Biochemist: The target is phosphoglycolate phosphatase from Holospora: MNIFKKVDGVFFDWDGTLVDTVFSGLSMINSFLSLKGKSQIVEDLYIVSPSLSVRDAFRSLFTPDEYSEAVRDFKLFLDQRVTDVLPFDGVKSLLDFLYDREVPMGIVSNQYGDVLRRQVKQLEWERYFFYISGSGDWEQDKPSALPLIETLRNSGVEPGKSVFFVGDSLVDMVCAQHAGCTPVSIGAQAKTFDGNFVSFKNICHFYDEIKSSIESNFLGEKK

The starting design is an 86-residue minibinder: SPEERLLKRRFKAYLKILKEKGGDPDKVFMQTPENVYNQAKVIFPNLTLDEAKDILKKAGQEFVKKNLSGDDAFDVLMKLLKEQAQ

A model of the two together, with the target as the first chain:
């Protein structure tokens, strides 16, 4: 109803929430694994889901001695490939609105951090985000609260129920809950979450609701 | 201005991290000064990343050395940015 009465920050997942990646993560990882002489990953072992980190997948496929080199080589592999990043409908309008209202924003993704930051730069969206965290940036990935807590700290934002973490998966809801923030679900994939959360069909519905709430606060309540 | 207020917030986040790192700018993770730069270049479009890092180091050193408030340190930052833009 009036869940956005106070908005201290809005932090986002990336893939599946803000952008529709045109490039299959599983296909790209399997191409790399083939170059490294490793077994292919079948879809039901699913390591490129927005909910599963690349770091965890590599730890299962490479020995500890191989891991650091594999990560460096994968980063180079990705750098040699141009990726088109396609925002979902309504995302740009949402980011513009929140930016104009000086709402702190950031990204917490299980995508590899260097790739994530490159995609943000490719869209020329650096000005929207106070901090951008991906896999490899912190000791733990989602569903751990650590990357969200660190992103908030580096954004100068205190955790709390007026800080919203917006994502499309169960992993995001758990992350937000453990960080003490309000989980916001886009789509239906997180509906089995056993906790308090807010759900919207898509980014446009989220935008309509938060816009309406923020504009009502501006007109009726100041300071 | 709205852009200056956003820059101040990013700079204050930088100052908090700088303080946690014992006042040593070289221990602050590179994304943090880059994020201040990305906001500052909206105001000062000819500003380079290297210039912004140098200016942040100077403003951060004043913050630590003189025990400035975040607002006073931001005034130092803006003075240095305006001087660079000339």
């Amino acid at each position: 109803m009036n869940i956005f009465k106070k908005v201290d920050g809005v932090f986002f997942d990336w893939d599946g929430t803000l952008v529709d990646t045109v490039f299959s993560g599983l296909s790209m990882i399997n191409s790399f694994l083939s170059l490294k002489g490793k077994s292919q990953i079948v879809e039901d072992l699913y390591i490129v889901s927005p909910s599963l980190s690349v770091r965890d997948a590599f730890r299962s496929l490479f020995t500890p001695d191989e891991y650091s080199e594999a990560v460096r080589d994968f980063k180079l592999f990705l750098d040699q490939r141009v990726t088109d990043v396609l925002p979902f409908d309504g995302v740009k309008s949402l980011l513009d609105f929140l930016y104009d209202r000086e709402v702190p924003m950031g990204i917490v993704s299980n995508q590899y951090g260097d790739v994530l930051r490159r995609q943000v730069k490719q869209l020329e969206w650096e000005r929207y985000f106070f901090y951008i965290s991906g896999s490899g940036d912190w000791e733990q990935d989602k569903p751990s609260a650590l990357p969200l807590i660190e992103t908030l700290r580096n954004s100068g934002v205190e955790p709390g129920k007026s800080v919203f973490f917006v994502g499309d998966s169960l992993v995001d809801m758990v992350c937000a809950q453990h960080a003490g923030c309000t989980p916001v679900s886009i789509g239906a994939q997180a509906k089995t979450f056993d906790g308090n959360f807010v759900s919207f069909k898509n980014i446009c519905h989220f935008y309509d609701e938060i816009k309406s709430s923020i504009e009502s606060n501006f007109l009726g309540e100041k300071k | 201005s709205p852009e200056e207020r956003l820059l101040k917030r990013r700079f204050k986040a930088y100052l908090k991290i700088l303080k946690e790192k014992g006042g040593d700018p070289d221990k602050v993770f590179m994304q943090t000064p880059e994020n201040v730069y990305n906001q500052a270049k909206v105001i000062f479009p000819n500003l380079t990343l290297d210039e912004a890092k140098d200016i942040l180091k100077k403003a951060g050193q004043e913050f630590v050395k003189k025990n400035l408030s975040g607002d006073d340190a931001f005034d130092v930052l803006m003075k240095l940015l305006k001087e660079q833009a000339q």

Where do they meet?

Structural biologist: The binder's first two helices cover the target's Phe130 and the adjoining strand residues Tyr131 and Ile132. Around these lie the target's Tyr99 and Pro104, and charged residues including Glu102, Arg127, Arg153 and Glu158. All structures and binding effects here are computed, not measured, and may be mistaken.

Biochemist: What does L6I do in the binder's first helix?

Structural biologist: Leu6 rests against the target's Tyr99, Glu102 and Phe130. The substitution is predicted to destabilize the complex. Ile6 keeps the same neighbours, so the contacts alone don't explain the loss.

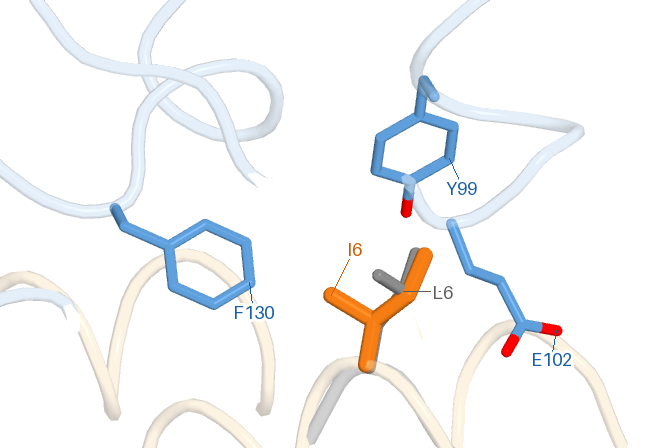
L6I, with the old side chain gray, the new one orange, and target Tyr99, Glu102 and Phe130 blue. Only one of the repeated predictions is pictured each time, with dashes for its possible hydrogen bonds; some don't hold up in repeat predictions, and the text doesn't count them.

Biochemist: And P2E, L6V and I17V together?

Structural biologist: On either side of Leu6 in that helix, Pro2 grazes target Glu102 and Ile17 grazes target Arg153 and Asn154. Predicted affinity decreases sharply. The mutant has no reliable bound position, and no single substitution can be blamed.

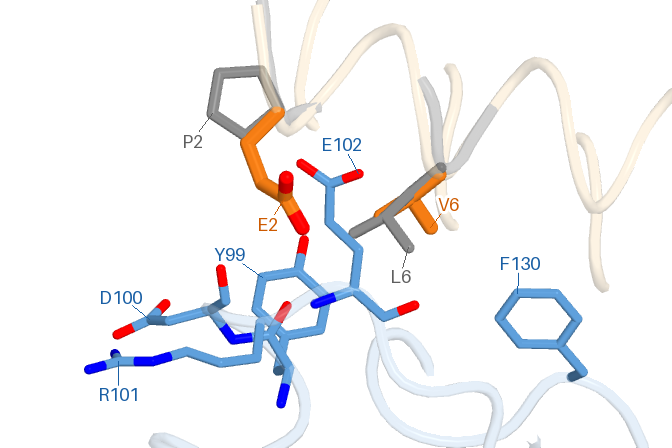
L6V and P2E, overlaid on the earlier pose, with target Tyr99, Glu102 and Phe130.

Biochemist: What about R9F?

Structural biologist: Arg9, also in the first helix, hydrogen-bonds to the backbone of target Glu102 and lies against Pro104 and Phe130. This mutant scores below the starting design. Phe9 touches all three but cannot make that bond. Binder Phe29 gains contact with target Trp138, while Leu6 loses target Phe130, and binder Arg10 and Asn35 lose backbone bonds to target Phe129 and Phe130. The rigid ring may unsettle its neighbours.

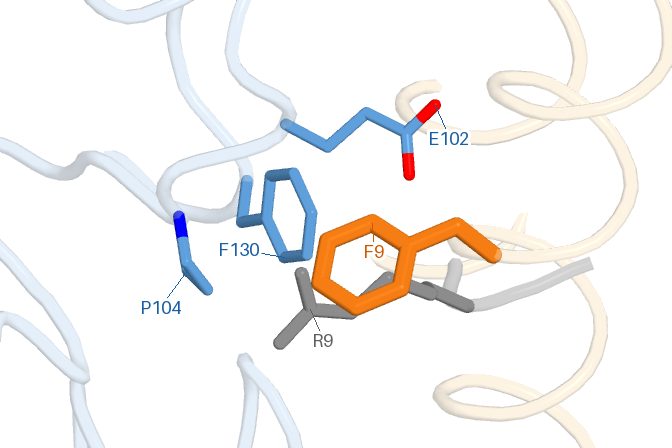
R9F beside target Glu102, Pro104 and Phe130.

Biochemist: How does P2K fare?

Structural biologist: Pro2 only brushes target Glu102. Lysine is predicted to stabilize the complex, and this mutant becomes the current lead. Lys2 lies against target Tyr99, Asp100 and Glu102, forming a salt bridge with Asp100, and binder Phe29 picks up target Trp138. A long, positive side chain probably suits this acidic edge.

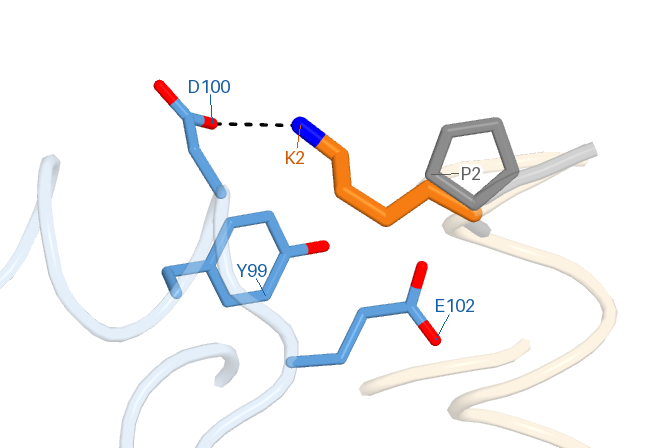
P2K beside target Tyr99, Asp100 and Glu102.

Biochemist: With Lys2 carried forward, what does R10E do?

Structural biologist: Arg10 reaches from the first helix to hydrogen-bond with the backbone of target Arg127 and Phe129, and leans on Phe130. The mutant is expected to be a much weaker binder. No dependable pose emerges, plausibly because glutamate cannot donate hydrogen bonds to backbone carbonyls.

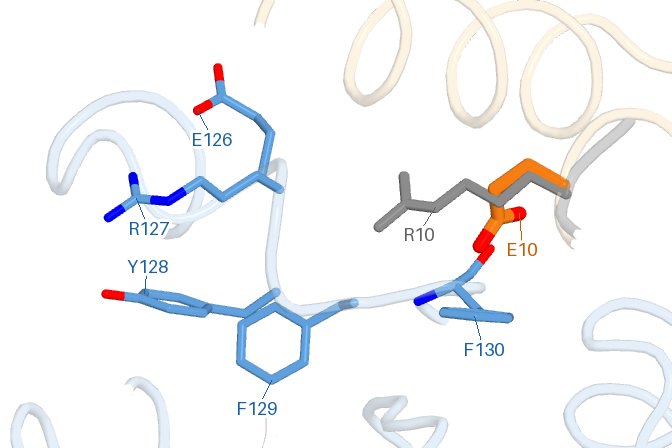
R10E, overlaid on the earlier pose, with target Arg127, Phe129 and Phe130.

Biochemist: And A13L, one turn along?

Structural biologist: Ala13 sits against target Ser155. Predicted affinity decreases. Leu13 still touches that serine, but binder Leu6 loses target Phe130 and binder Phe29 loses target Trp138, suggesting that the extra bulk shifts the binder.

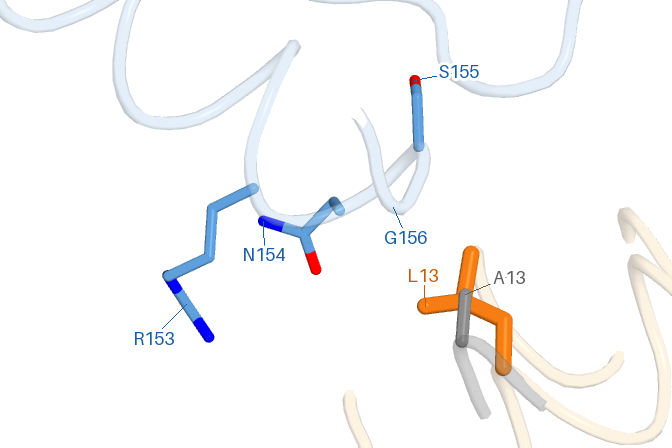
A13L near target Arg153, Asn154, Ser155 and Gly156.

Biochemist: What happens with K2R, E3N and R9I?

Structural biologist: Lys2 pairs with target Asp100, Glu3 skims target Tyr99, and Arg9, in the current lead, rests on target Pro104 and Phe130. The mutant scores far below that lead. Its placement is too uncertain to read contacts from, and the three effects are entangled.

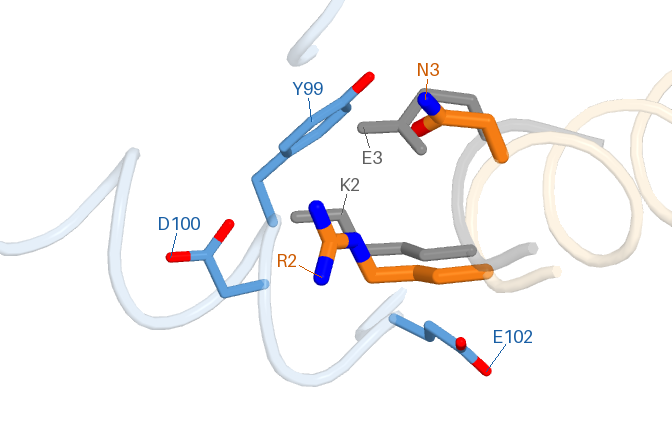
K2R and E3N near target Tyr99, Asp100 and Glu102.

Biochemist: And E3N alone?

Structural biologist: Glu3, near the start of the first helix, has only that glancing contact with target Tyr99. Predicted affinity decreases steeply. Asn3 grazes the same tyrosine, while binder Arg5 loses its packing against target Glu102. That hardly explains so large a drop, but E3N could account for much of the preceding mutant's loss.

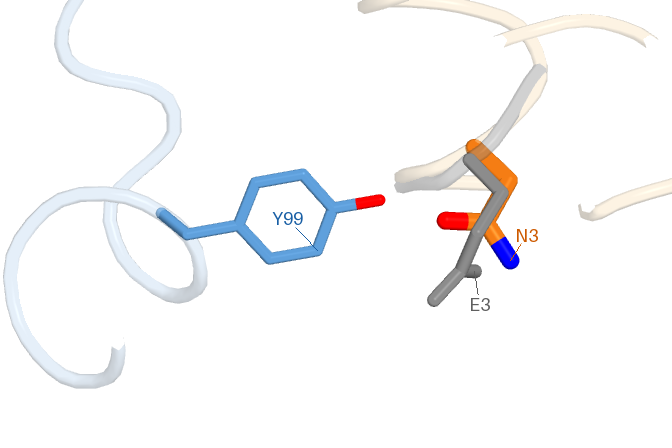
E3N beside target Tyr99.

Biochemist: What does R9F do now that Lys2 is present?

Structural biologist: Arg9 lies on target Pro104 and Phe130. The mutant is again expected to be a weaker binder. Phe9 keeps both contacts, so they leave the result unexplained, though the ring's shape may fit poorly.

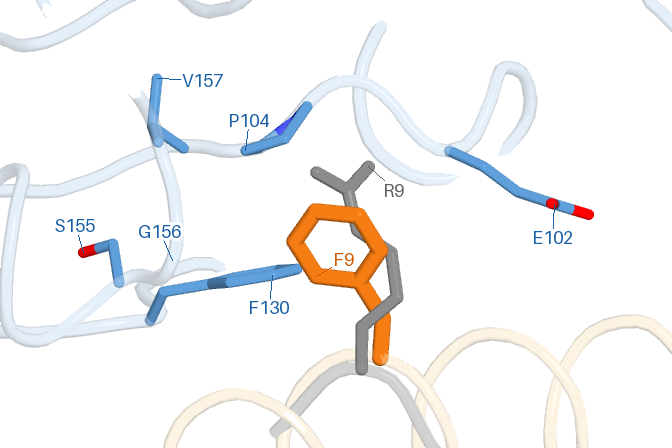
R9F with target Glu102, Pro104, Phe130 and Ser155.

Biochemist: How about R5Y, R9K and Q39K?

Structural biologist: Arg5 forms a salt bridge with target Glu102, Arg9 covers target Pro104 and Phe130, and Gln39, in the second helix, hydrogen-bonds to target Tyr99. The combination is predicted to destabilize the complex greatly. No trustworthy pose remains. Tyrosine cannot preserve the salt bridge, but its share of the loss is unknown.

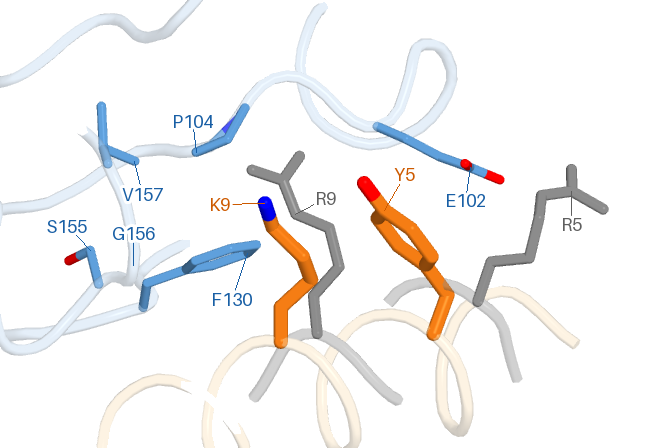
R9K and R5Y near target Glu102, Pro104 and Phe130.

Biochemist: And N38Q, in the second helix?

Structural biologist: Asn38 rests against target Glu126. This mutant scores far below the current lead. Gln38 offers the same amide, one methylene farther out, and touches the same residue, so the contacts give no clear reason.

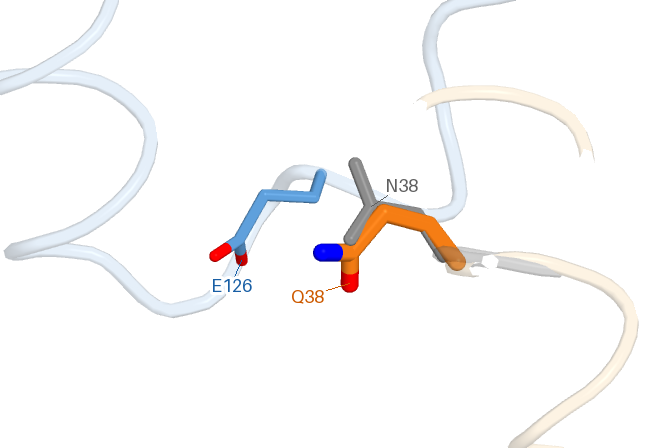
N38Q beside target Glu126.

Biochemist: What about R9V, R10Q and Q31D?

Structural biologist: Arg9 and Arg10 both touch target Phe130, with Arg10 bonding to the nearby backbone. Gln31, in the second helix, lies along target Tyr131 and Ile132 and hydrogen-bonds to the latter's backbone. Predicted affinity decreases markedly, and the binder cannot be placed with confidence. Disrupted backbone bonds are a possible cause, but none of these substitutions is isolated.

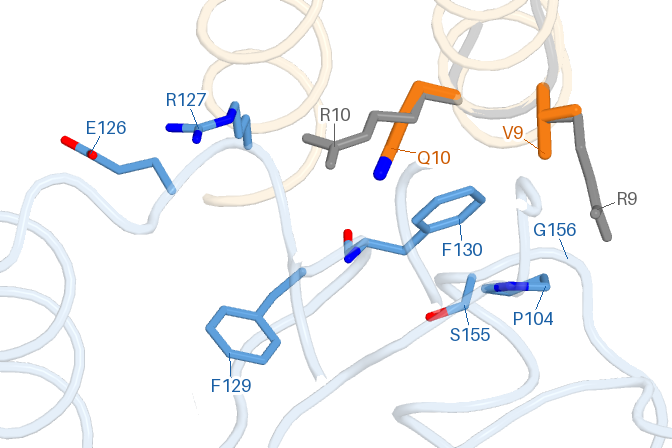
R10Q and R9V, overlaid on the earlier pose, with target Pro104, Arg127, Phe129 and Phe130.

Biochemist: What does R10F do?

Structural biologist: Arg10 holds the backbone of target Arg127 and Phe129. The mutant is expected to be a weaker binder. Phe10 packs against target Phe129 and Phe130 without those hydrogen bonds, and binder Lys2 loses target Tyr99. Like R10E, this suggests that the position needs a hydrogen-bond donor.

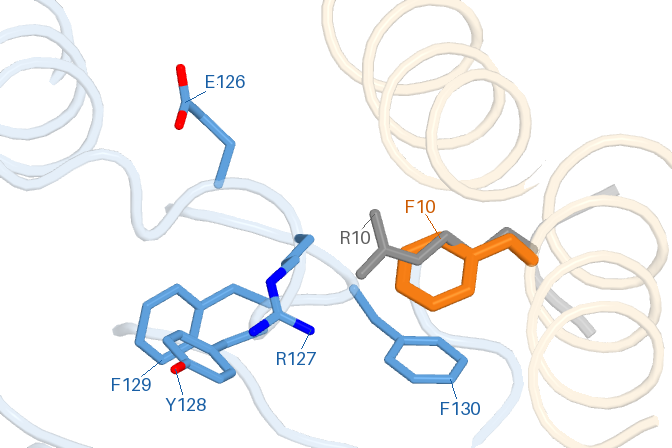
R10F with target Arg127, Phe129 and Phe130.

Biochemist: And E20W?

Structural biologist: Glu20, farther along the first helix, forms a salt bridge with target Arg153. Tryptophan is predicted to destabilize the complex severely. The bound arrangement is unresolved, perhaps because a bulky, neutral ring replaces a complementary charge.

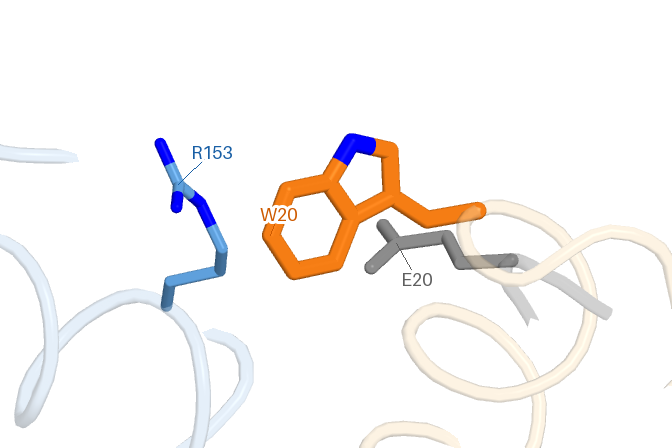
E20W near target Arg153.

Biochemist: How does R9M fare?

Structural biologist: Arg9 contacts target Pro104 and Phe130. Predicted affinity increases, so Met9 joins Lys2 in the current lead. Methionine touches the same pair. Being uncharged and flexible, it may suit this nonpolar patch better than arginine and adapt where phenylalanine cannot.

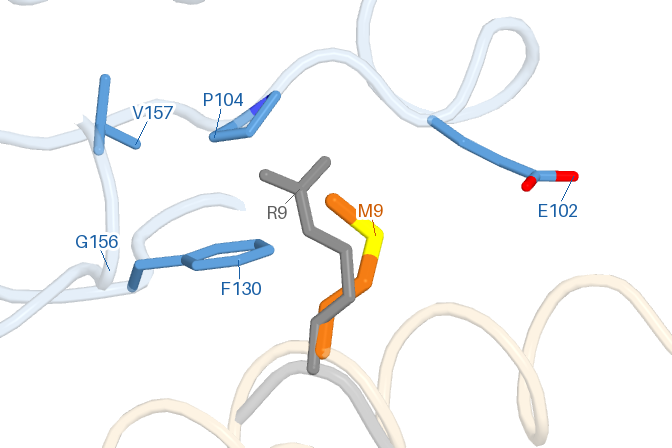
R9M with target Glu102, Pro104 and Phe130.

Biochemist: What about F29N, T32S and L56I?

Structural biologist: Phe29, in a loop, touches target Trp138. Thr32, in the second helix, hydrogen-bonds to target Asn154, and Leu56, in the third, has no consistent target contact. The mutant scores above the current lead and replaces it, carrying all three forward. Asn29 hydrogen-bonds to target Tyr131, Ser32 gives up its bond and just brushes that tyrosine, and Ile56 still lacks a steady contact. The new hydrogen bond may help, but the credit belongs to the set.

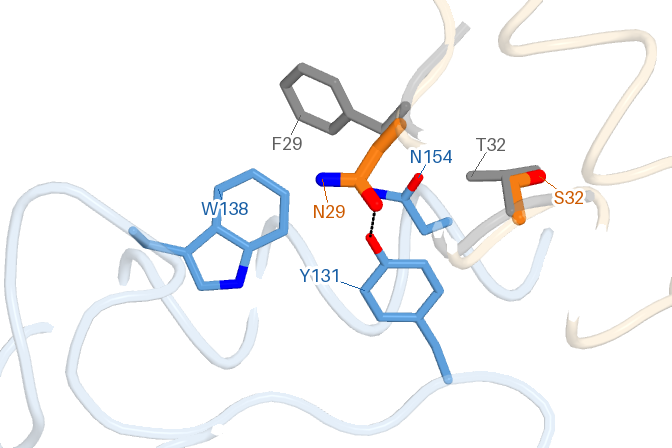
T32S and F29N with target Tyr131, Trp138 and Asn154.

Biochemist: And L6I in this background?

Structural biologist: Leu6 still sits against target Tyr99, Glu102 and Phe130. Predicted affinity is essentially unchanged, and the current lead keeps leucine. Ile6 has the same partners, so its earlier penalty seems to depend on the surrounding sequence.

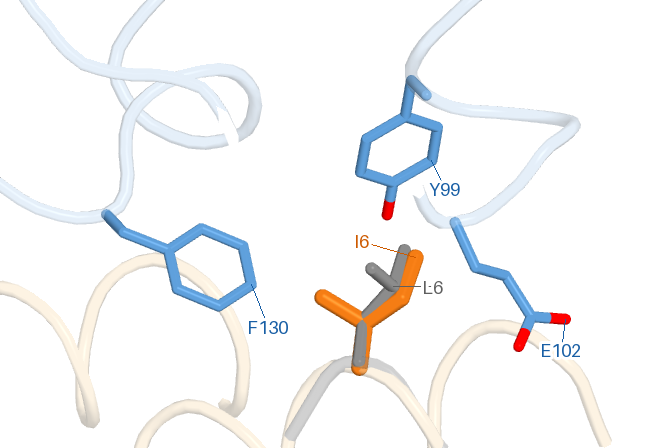
L6I beside target Tyr99, Glu102 and Phe130.

Biochemist: Which design comes out best overall?

Structural biologist: The one carrying P2K, R9M, F29N, T32S and L56I. It has a confidently modelled interface and is expected to be a much stronger binder than the starting design: SKEERLLKMRFKAYLKILKEKGGDPDKVNMQSPENVYNQAKVIFPNLTLDEAKDIIKKAGQEFVKKNLSGDDAFDVLMKLLKEQAQ

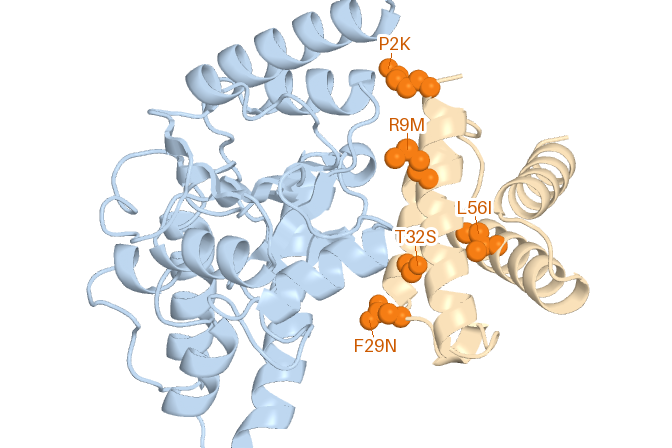
The final complex, with the target pale blue, the binder pale orange, and side chains that differ from the start as orange spheres.

Biochemist: So what does this target want from a binder?

Structural biologist: The predictions favor nonpolar packing on target Phe130 from Leu6 and a flexible Met9, surrounded by hydrogen bonds to the target's backbone from Arg10, Gln31 and Asn35. Complementary charges line the edges, where binder Lys2, Arg5, Lys16 and Glu20 pair with target Asp100, Glu102, Glu158 and Arg153, respectively. The binder's Asn29 and Gln39 offer amides to target Tyr131 and Tyr99. Among these polar contacts, single substitutions support only Lys2, Arg10 and Glu20 directly.

The predictions also favor keeping the binder's Ala13 small and retaining Glu3 and Asn38, whose modest contacts understate their sensitivity. They argue against phenylalanine at position 9, losing the donor at position 10, and trading the negative charge at position 20 for a bulky ring.